The starting design was a 66-residue helical minibinder, modelled against a PIN domain-containing protein from Archaea. It lay across a mostly helical face of the target, with its first helix making most of the contacts and its second and fourth helices adding others. All structures and binding effects described here came from computational prediction, not laboratory measurement.

Target sequence: MNVLLDSSFIISCVRARIDFLSQLEEQGFKVQVPREVLQEMKDLKMRDKTSREDRISIDVALEMFERRKVKKMSIGVESVDDFLIKKGNEGYYIATLDAGIKNRIPNKVVIFSSKDRVGIEGQ

Starting binder sequence: QESPYALLRELLLEMSPSEGEAVLQVLAALSRGEGFEDFSPAQQAVVRRHPDRIREVHEALEREAQ

This is the structural model for those sequences.
Amino acid sequence: MNVLLDSSFIISCVRARIDFLSQLEEQGFKVQVPREVLQEMKDLKMRDKTSREDRISIDVALEMFERRKVKKMSIGVESVDDFLIKKGNEGYYIATLDAGIKNRIPNKVVIFSSKDRVGIEGQ
Amino acid sequence: QESPYALLRELLLEMSPSEGEAVLQVLAALSRGEGFEDFSPAQQAVVRRHPDRIREVHEALEREAQ
């Protein structure tokens, strides 16, 4: 099973102290992160309005992706949202908190309401 | 069962942005086999202020890598 991660999902997991990479790998996912998502996180970190907790969560996530050697891939000319919707309709799972994306794809990875686990929505 | 990344987050929350950047650089250098003598003055300073916490995080990251 392939899963693509978006920025909001990654940041929220780190804030919640969820080891989402280990949990997704245990569920049989091949985790990938678009380079454009990594760039969105780096850009968000540089904004004056970004909270200290979010800046630190971004730093931790980037360190984790480097040390765990998470597979990176490029989107290209499409927007991140349009690409994630496209891949979600091509059989990928999409890990996102964005309702605009979730409502347009069949296969969703979410943070469960318990705030300690991630997994397939509806399981 | 505490994730090394949860430990790292807790450590970084206790620091200024410049100290946190130095800690990340120290942890990367330690993973390459570098030691205190190889650190910049800013990196040495943050290690001297938080030696046990940085060692704890480094050791947790090393255990995960194995």

On the binder's first helix, Y5, L8, L12 and L13 covered a hydrophobic strip formed by the target's I56, V60 and M64. Charged target residues surrounded this strip: R17 paired with binder E10, R68 paired with binder E64, and R52 and R67 made backbone hydrogen bonds with the binder.

Introduced into this binder, M15F was a neutral change for predicted binding. This loop position held target R52 through a backbone hydrogen bond, which phenylalanine made just as methionine had. The ring found no contact of its own, and the starting design was retained.

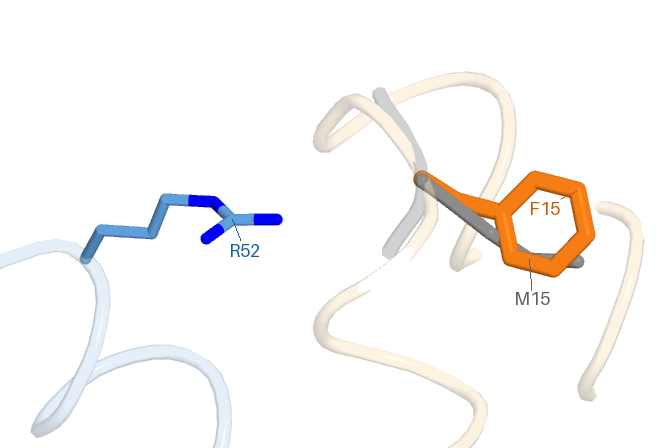
M15F beside target R52, with the old side chain in gray, the new one in orange and the target residue in blue. Only one of the repeated predictions is pictured each time, with dashes for its possible hydrogen bonds; the text counts only contacts that most of the models share.

Relative to the starting design, M15A was predicted to bind better, and it became the best design so far. The backbone bond to target R52 remained. Elsewhere, binder P17 settled against R52 and binder S31 hydrogen-bonded to target R67, while binder R9 left target V60. Since neither methionine nor phenylalanine had used its bulk at the interface, a small residue may have let the loop and second helix sit more favorably.

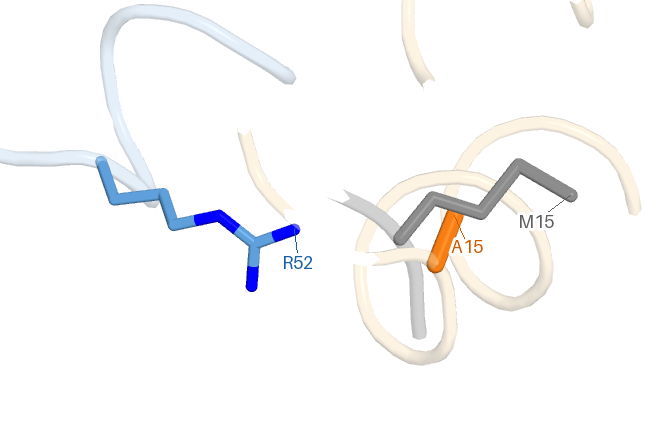
M15A shown with target R52.

L61Y, in the binder's fourth helix, was expected to leave affinity intact. Tyrosine rested on target R67 as leucine had, and binder Y5 picked up a contact with target R68. The larger ring apparently offered no advantage, and the swap was not kept.

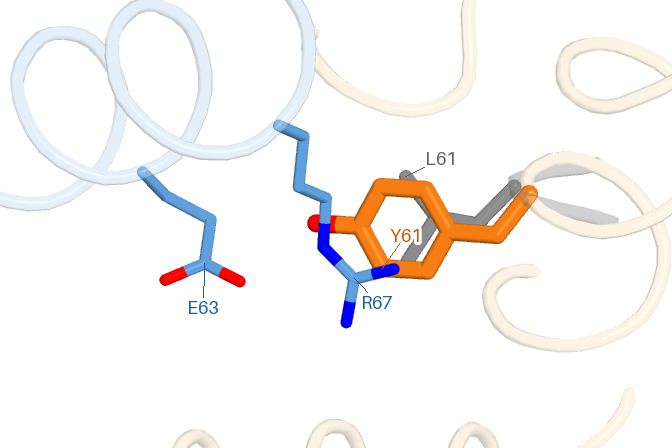
L61Y shown with target E63 and R67.

For Y5V, the computed verdict was a loss. Tyrosine had leaned on target M64, whereas valine touched target V14 and D19. Binder S3, P4 and L24 gained contacts, but the bond from binder S31 to target R67 disappeared. Valine may have been too short to cover the hydrophobic strip, and Y5 stayed.

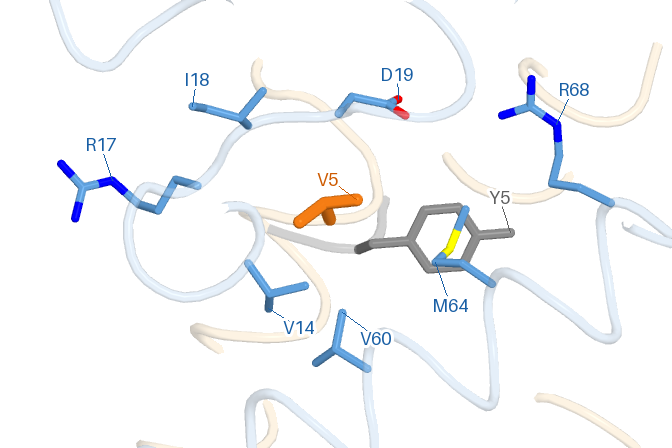
Y5V shown with target V14, R17, I18, D19, V60, M64 and R68.

Placed in the second helix, A28Y made little difference to modelled binding. Tyrosine, like alanine, only grazed target R67, and binder S31 lost its hydrogen bond to that arginine. The added bulk bought no new packing and was not carried forward.

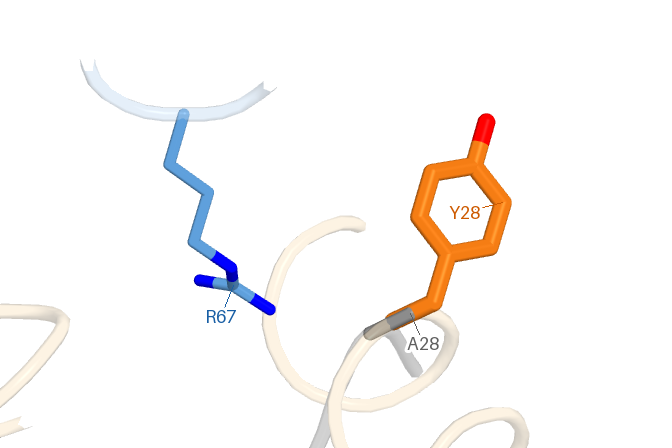
A28Y shown with target R67.

Compared with the best design so far, Y5W was predicted to bind worse. Tryptophan kept the contact with target M64 and also reached target E63 and R67, while binder E64 came near the like-charged target D19. That repulsion, or an awkward fit of the larger ring, may have outweighed the broader contact. The variant was dropped.

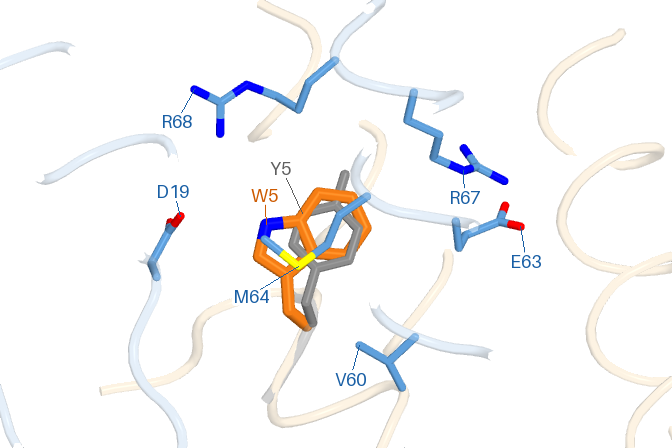
Y5W shown with target D19, V60, E63, M64, R67 and R68.

E10D, in the first helix, was expected to raise affinity, and it joined M15A in the best design so far. Aspartate preserved the salt bridge to target R17 with a side chain one carbon shorter. Binder E2 now paired with R17 as well, and binder S3 and Y5 met target D19 and R68, respectively. The shorter bridge may have drawn the binder's N-terminal end into a closer fit.

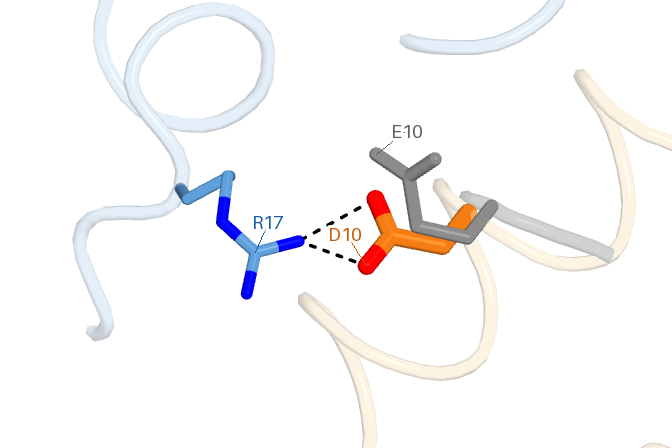
E10D shown with target R17.

The prediction for L12E was a large loss. Leucine had sat against target I56 and made a backbone hydrogen bond to target R52, but with glutamate the binder could not be placed reliably. Burying a charge against a hydrophobic surface, near the acidic target D59, was a likely cause. L12 was retained.

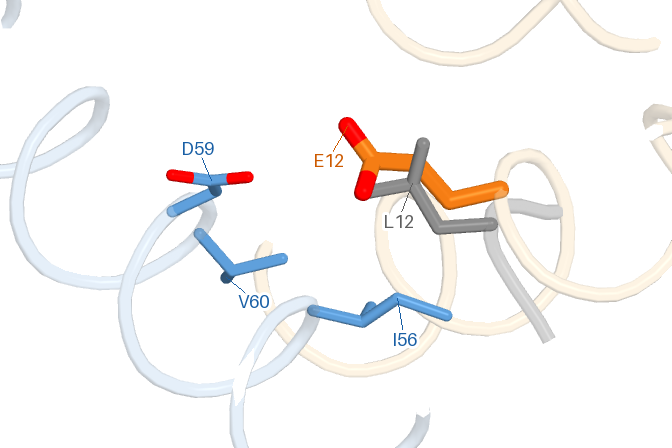
L12E shown with target I56, D59 and V60.

Introduced into the N-terminal loop, S3K was a setback for predicted binding. Serine had touched target D19, yet lysine found no stable partner despite its complementary charge. The bridge from binder E2 to target R17 was lost too, as was the contact between binder Y5 and target R68. A long, positive side chain near R17 may have unsettled the loop, and the swap was discarded.

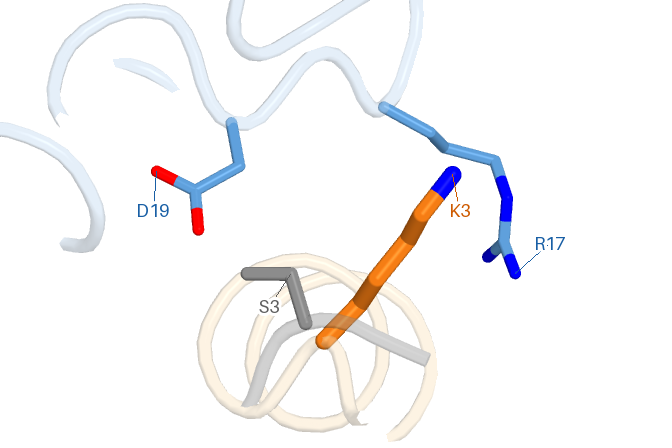
S3K shown with target R17 and D19.

Relative to the best design so far, E64F was modelled to bind about the same. In the fourth helix, glutamate had formed a salt bridge with target R68 but sat near the acidic target D19. Phenylalanine instead lay against target L21, M64, R67 and R68, with a backbone hydrogen bond to R68. Binder Y5 shifted toward target V14, D19 and F20, while binder S3 and R9 lost contacts. New packing seemed to balance what was given up, and E64 stayed.

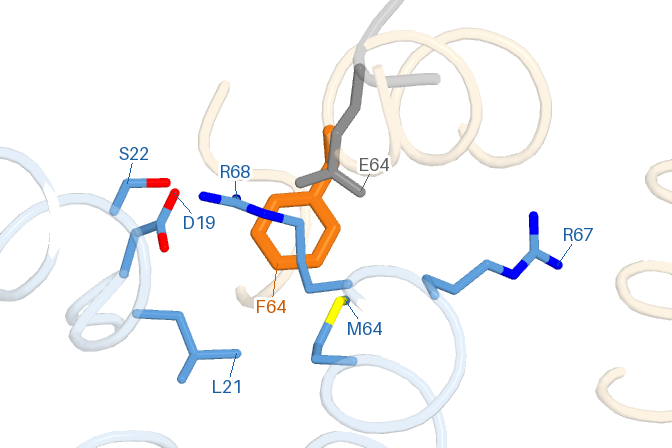
E64F shown with target D19, L21, S22, M64, R67 and R68.

Y5L was expected to leave affinity essentially unchanged. Leucine gave up target R68 but still covered target V60 and M64, and it extended to target V14, R17, I18 and F20. Binder L61 gained a contact, while binder R9 and S31 each gave up an interaction. The swap was not kept, but it suggested that position 5 did not need an aromatic ring.

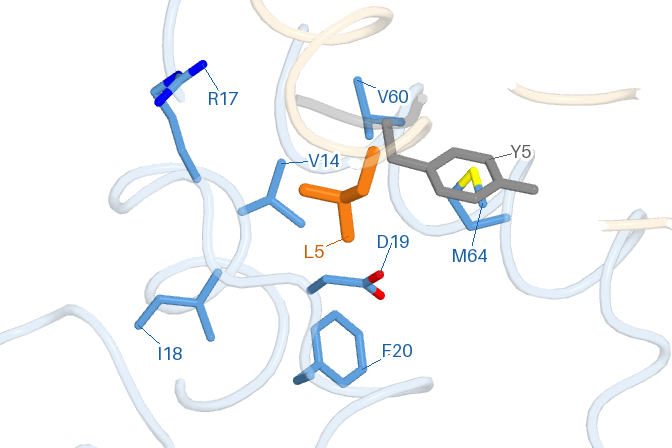
Y5L shown with target V14, R17, I18, D19, F20, V60 and M64.

For Y5E, the computed verdict was a severe loss, and the variant was dropped. Where tyrosine had covered target V60, M64 and R68, glutamate left no dependable model of the complex. As at binder position 12, a charge probably could not replace hydrophobic packing, even with target arginines nearby.

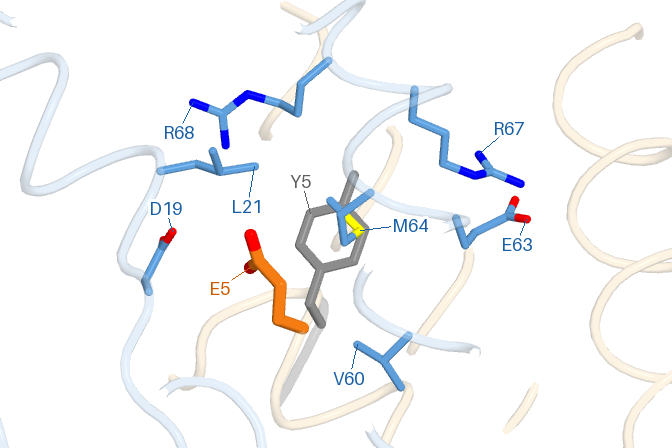
Y5E shown with target D19, L21, V60, E63, M64, R67 and R68.

Placed in the second helix, A28R was a large improvement for predicted binding. Alanine had merely brushed target R67, whereas arginine lay along target E63 and formed a salt bridge with it. Tyrosine had brought no benefit here, so reach combined with positive charge was a likelier explanation than size alone. The best design so far now carried E10D/M15A/A28R.

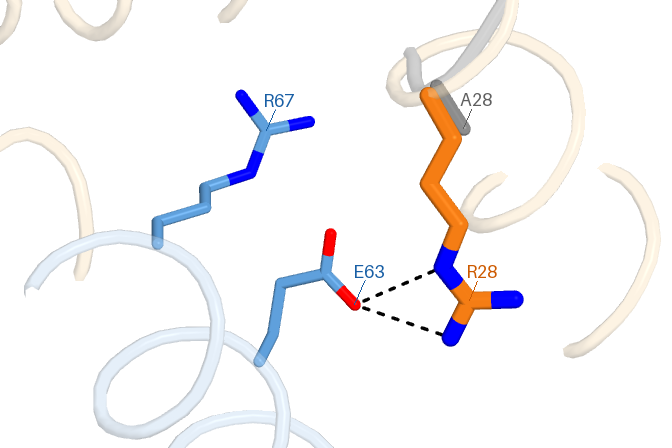
A28R shown with target E63 and R67.

Against that design, L8G was predicted to bind far worse, and it was rejected. Leucine had pressed on target V60 and E63, while glycine held no lasting contact. Binder Y5 also lost target V60, and the hydrogen bonds from binder L27 and S31 to target R67 were lost or rearranged. Removing the side chain probably left a gap in the middle of the interface, and glycine may also have loosened the first helix.

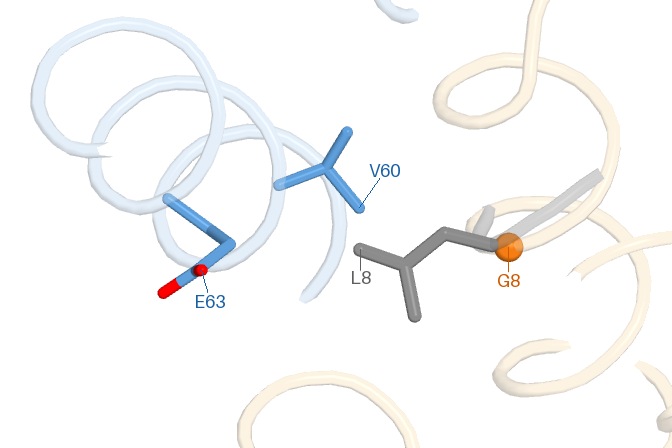
L8G shown with target V60 and E63.

S16E, in the loop after the first helix, was expected to leave affinity where it was. Both serine and glutamate only skimmed target R52. An opposite charge nearby was not enough to produce a salt bridge, and S16 remained.

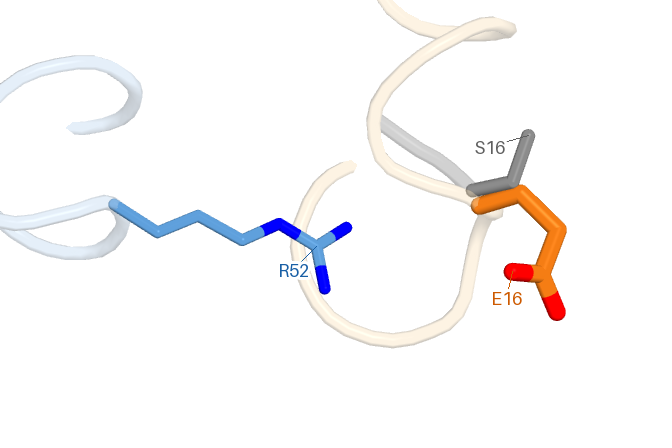
S16E shown with target R52.

The prediction for R9M was neutral. This first-helix arginine had touched target V14 and paired with target E53, at the price of sitting near the positive target R17. Methionine instead made contact with target R17, E53, I56, S57 and V60, while binder E2 and A6 lost their bonds to R17. Added packing and relief from repulsion may have offset the lost polar interactions. The swap was not adopted.

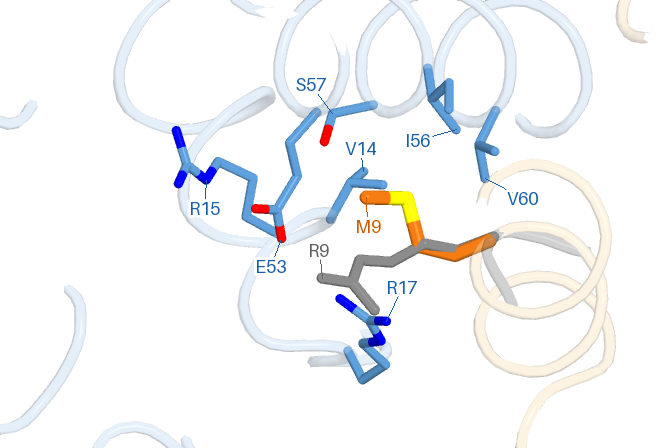
R9M shown with target V14, R15, R17, E53, I56, S57 and V60.

Introduced into the binder, Y5I was a neutral change for modelled binding, so tyrosine stayed. Isoleucine kept target V60 and M64 and exchanged target R67 for V14, D19 and F20. Like leucine, and unlike the shorter valine, it appeared long enough to stay on the hydrophobic strip, without the bulk of tryptophan.

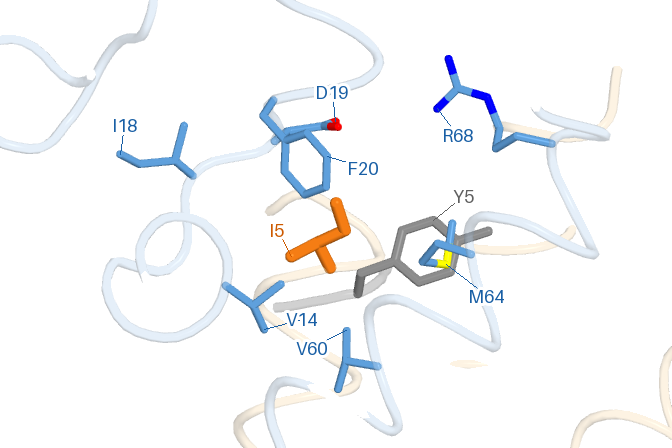
Y5I shown with target V14, I18, D19, F20, V60, M64 and R68.

Relative to the best design so far, P17E was predicted to bind about as well. At the start of the second helix, glutamate kept proline's contact with target R52 and added a salt bridge to target R55. However, binder L13 lost its backbone hydrogen bond to R52, which may have cancelled the benefit. The swap was left out.

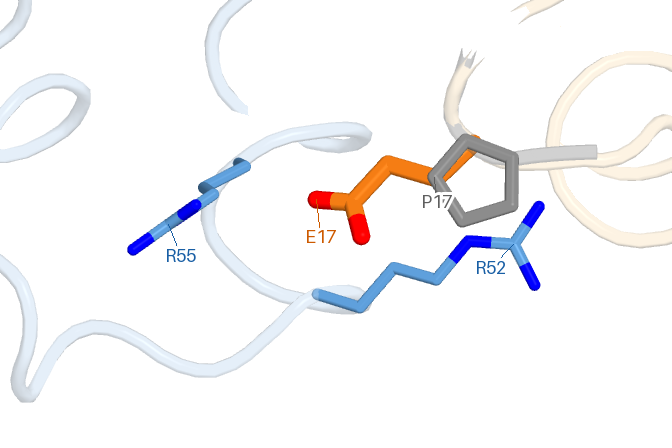
P17E shown with target R52 and R55.

The best variant overall was E10D/M15A/A28R. It was predicted to bind far better than the starting design, and its interface was modelled with confidence.

Final binder sequence: QESPYALLRDLLLEASPSEGEAVLQVLRALSRGEGFEDFSPAQQAVVRRHPDRIREVHEALEREAQ

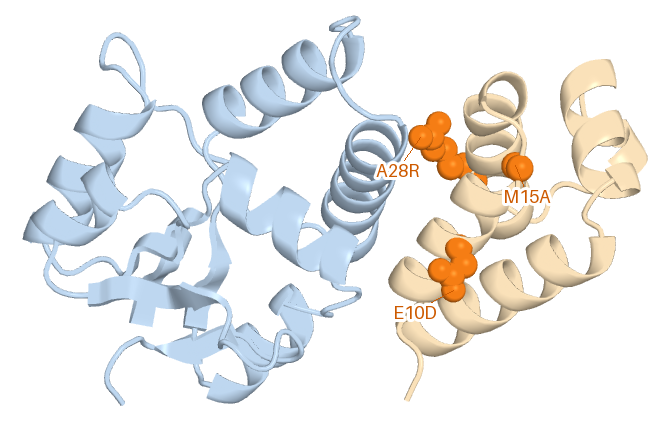
The whole final complex, with the target in pale blue, the binder in pale orange and the side chains of E10D/M15A/A28R as orange spheres.

The predictions favored a binder that covered the target's I56, V60 and M64 with hydrophobic side chains from its first helix. That meant leucine at binder positions 8 and 12, alongside the untested L13, and tyrosine, leucine or isoleucine at position 5. Around this core, they favored charges that reached a partner, above all arginine at binder position 28 for target E63, and also aspartate at position 10 for target R17. A small alanine suited position 15, where the backbone held target R52.

The swaps tried at binder positions 9, 16, 17, 61 and 64 made little predicted difference, even when they added contacts. The choices to avoid in the binder were glutamate at position 5 or 12 and glycine at position 8, followed by valine or tryptophan at position 5 and lysine at position 3.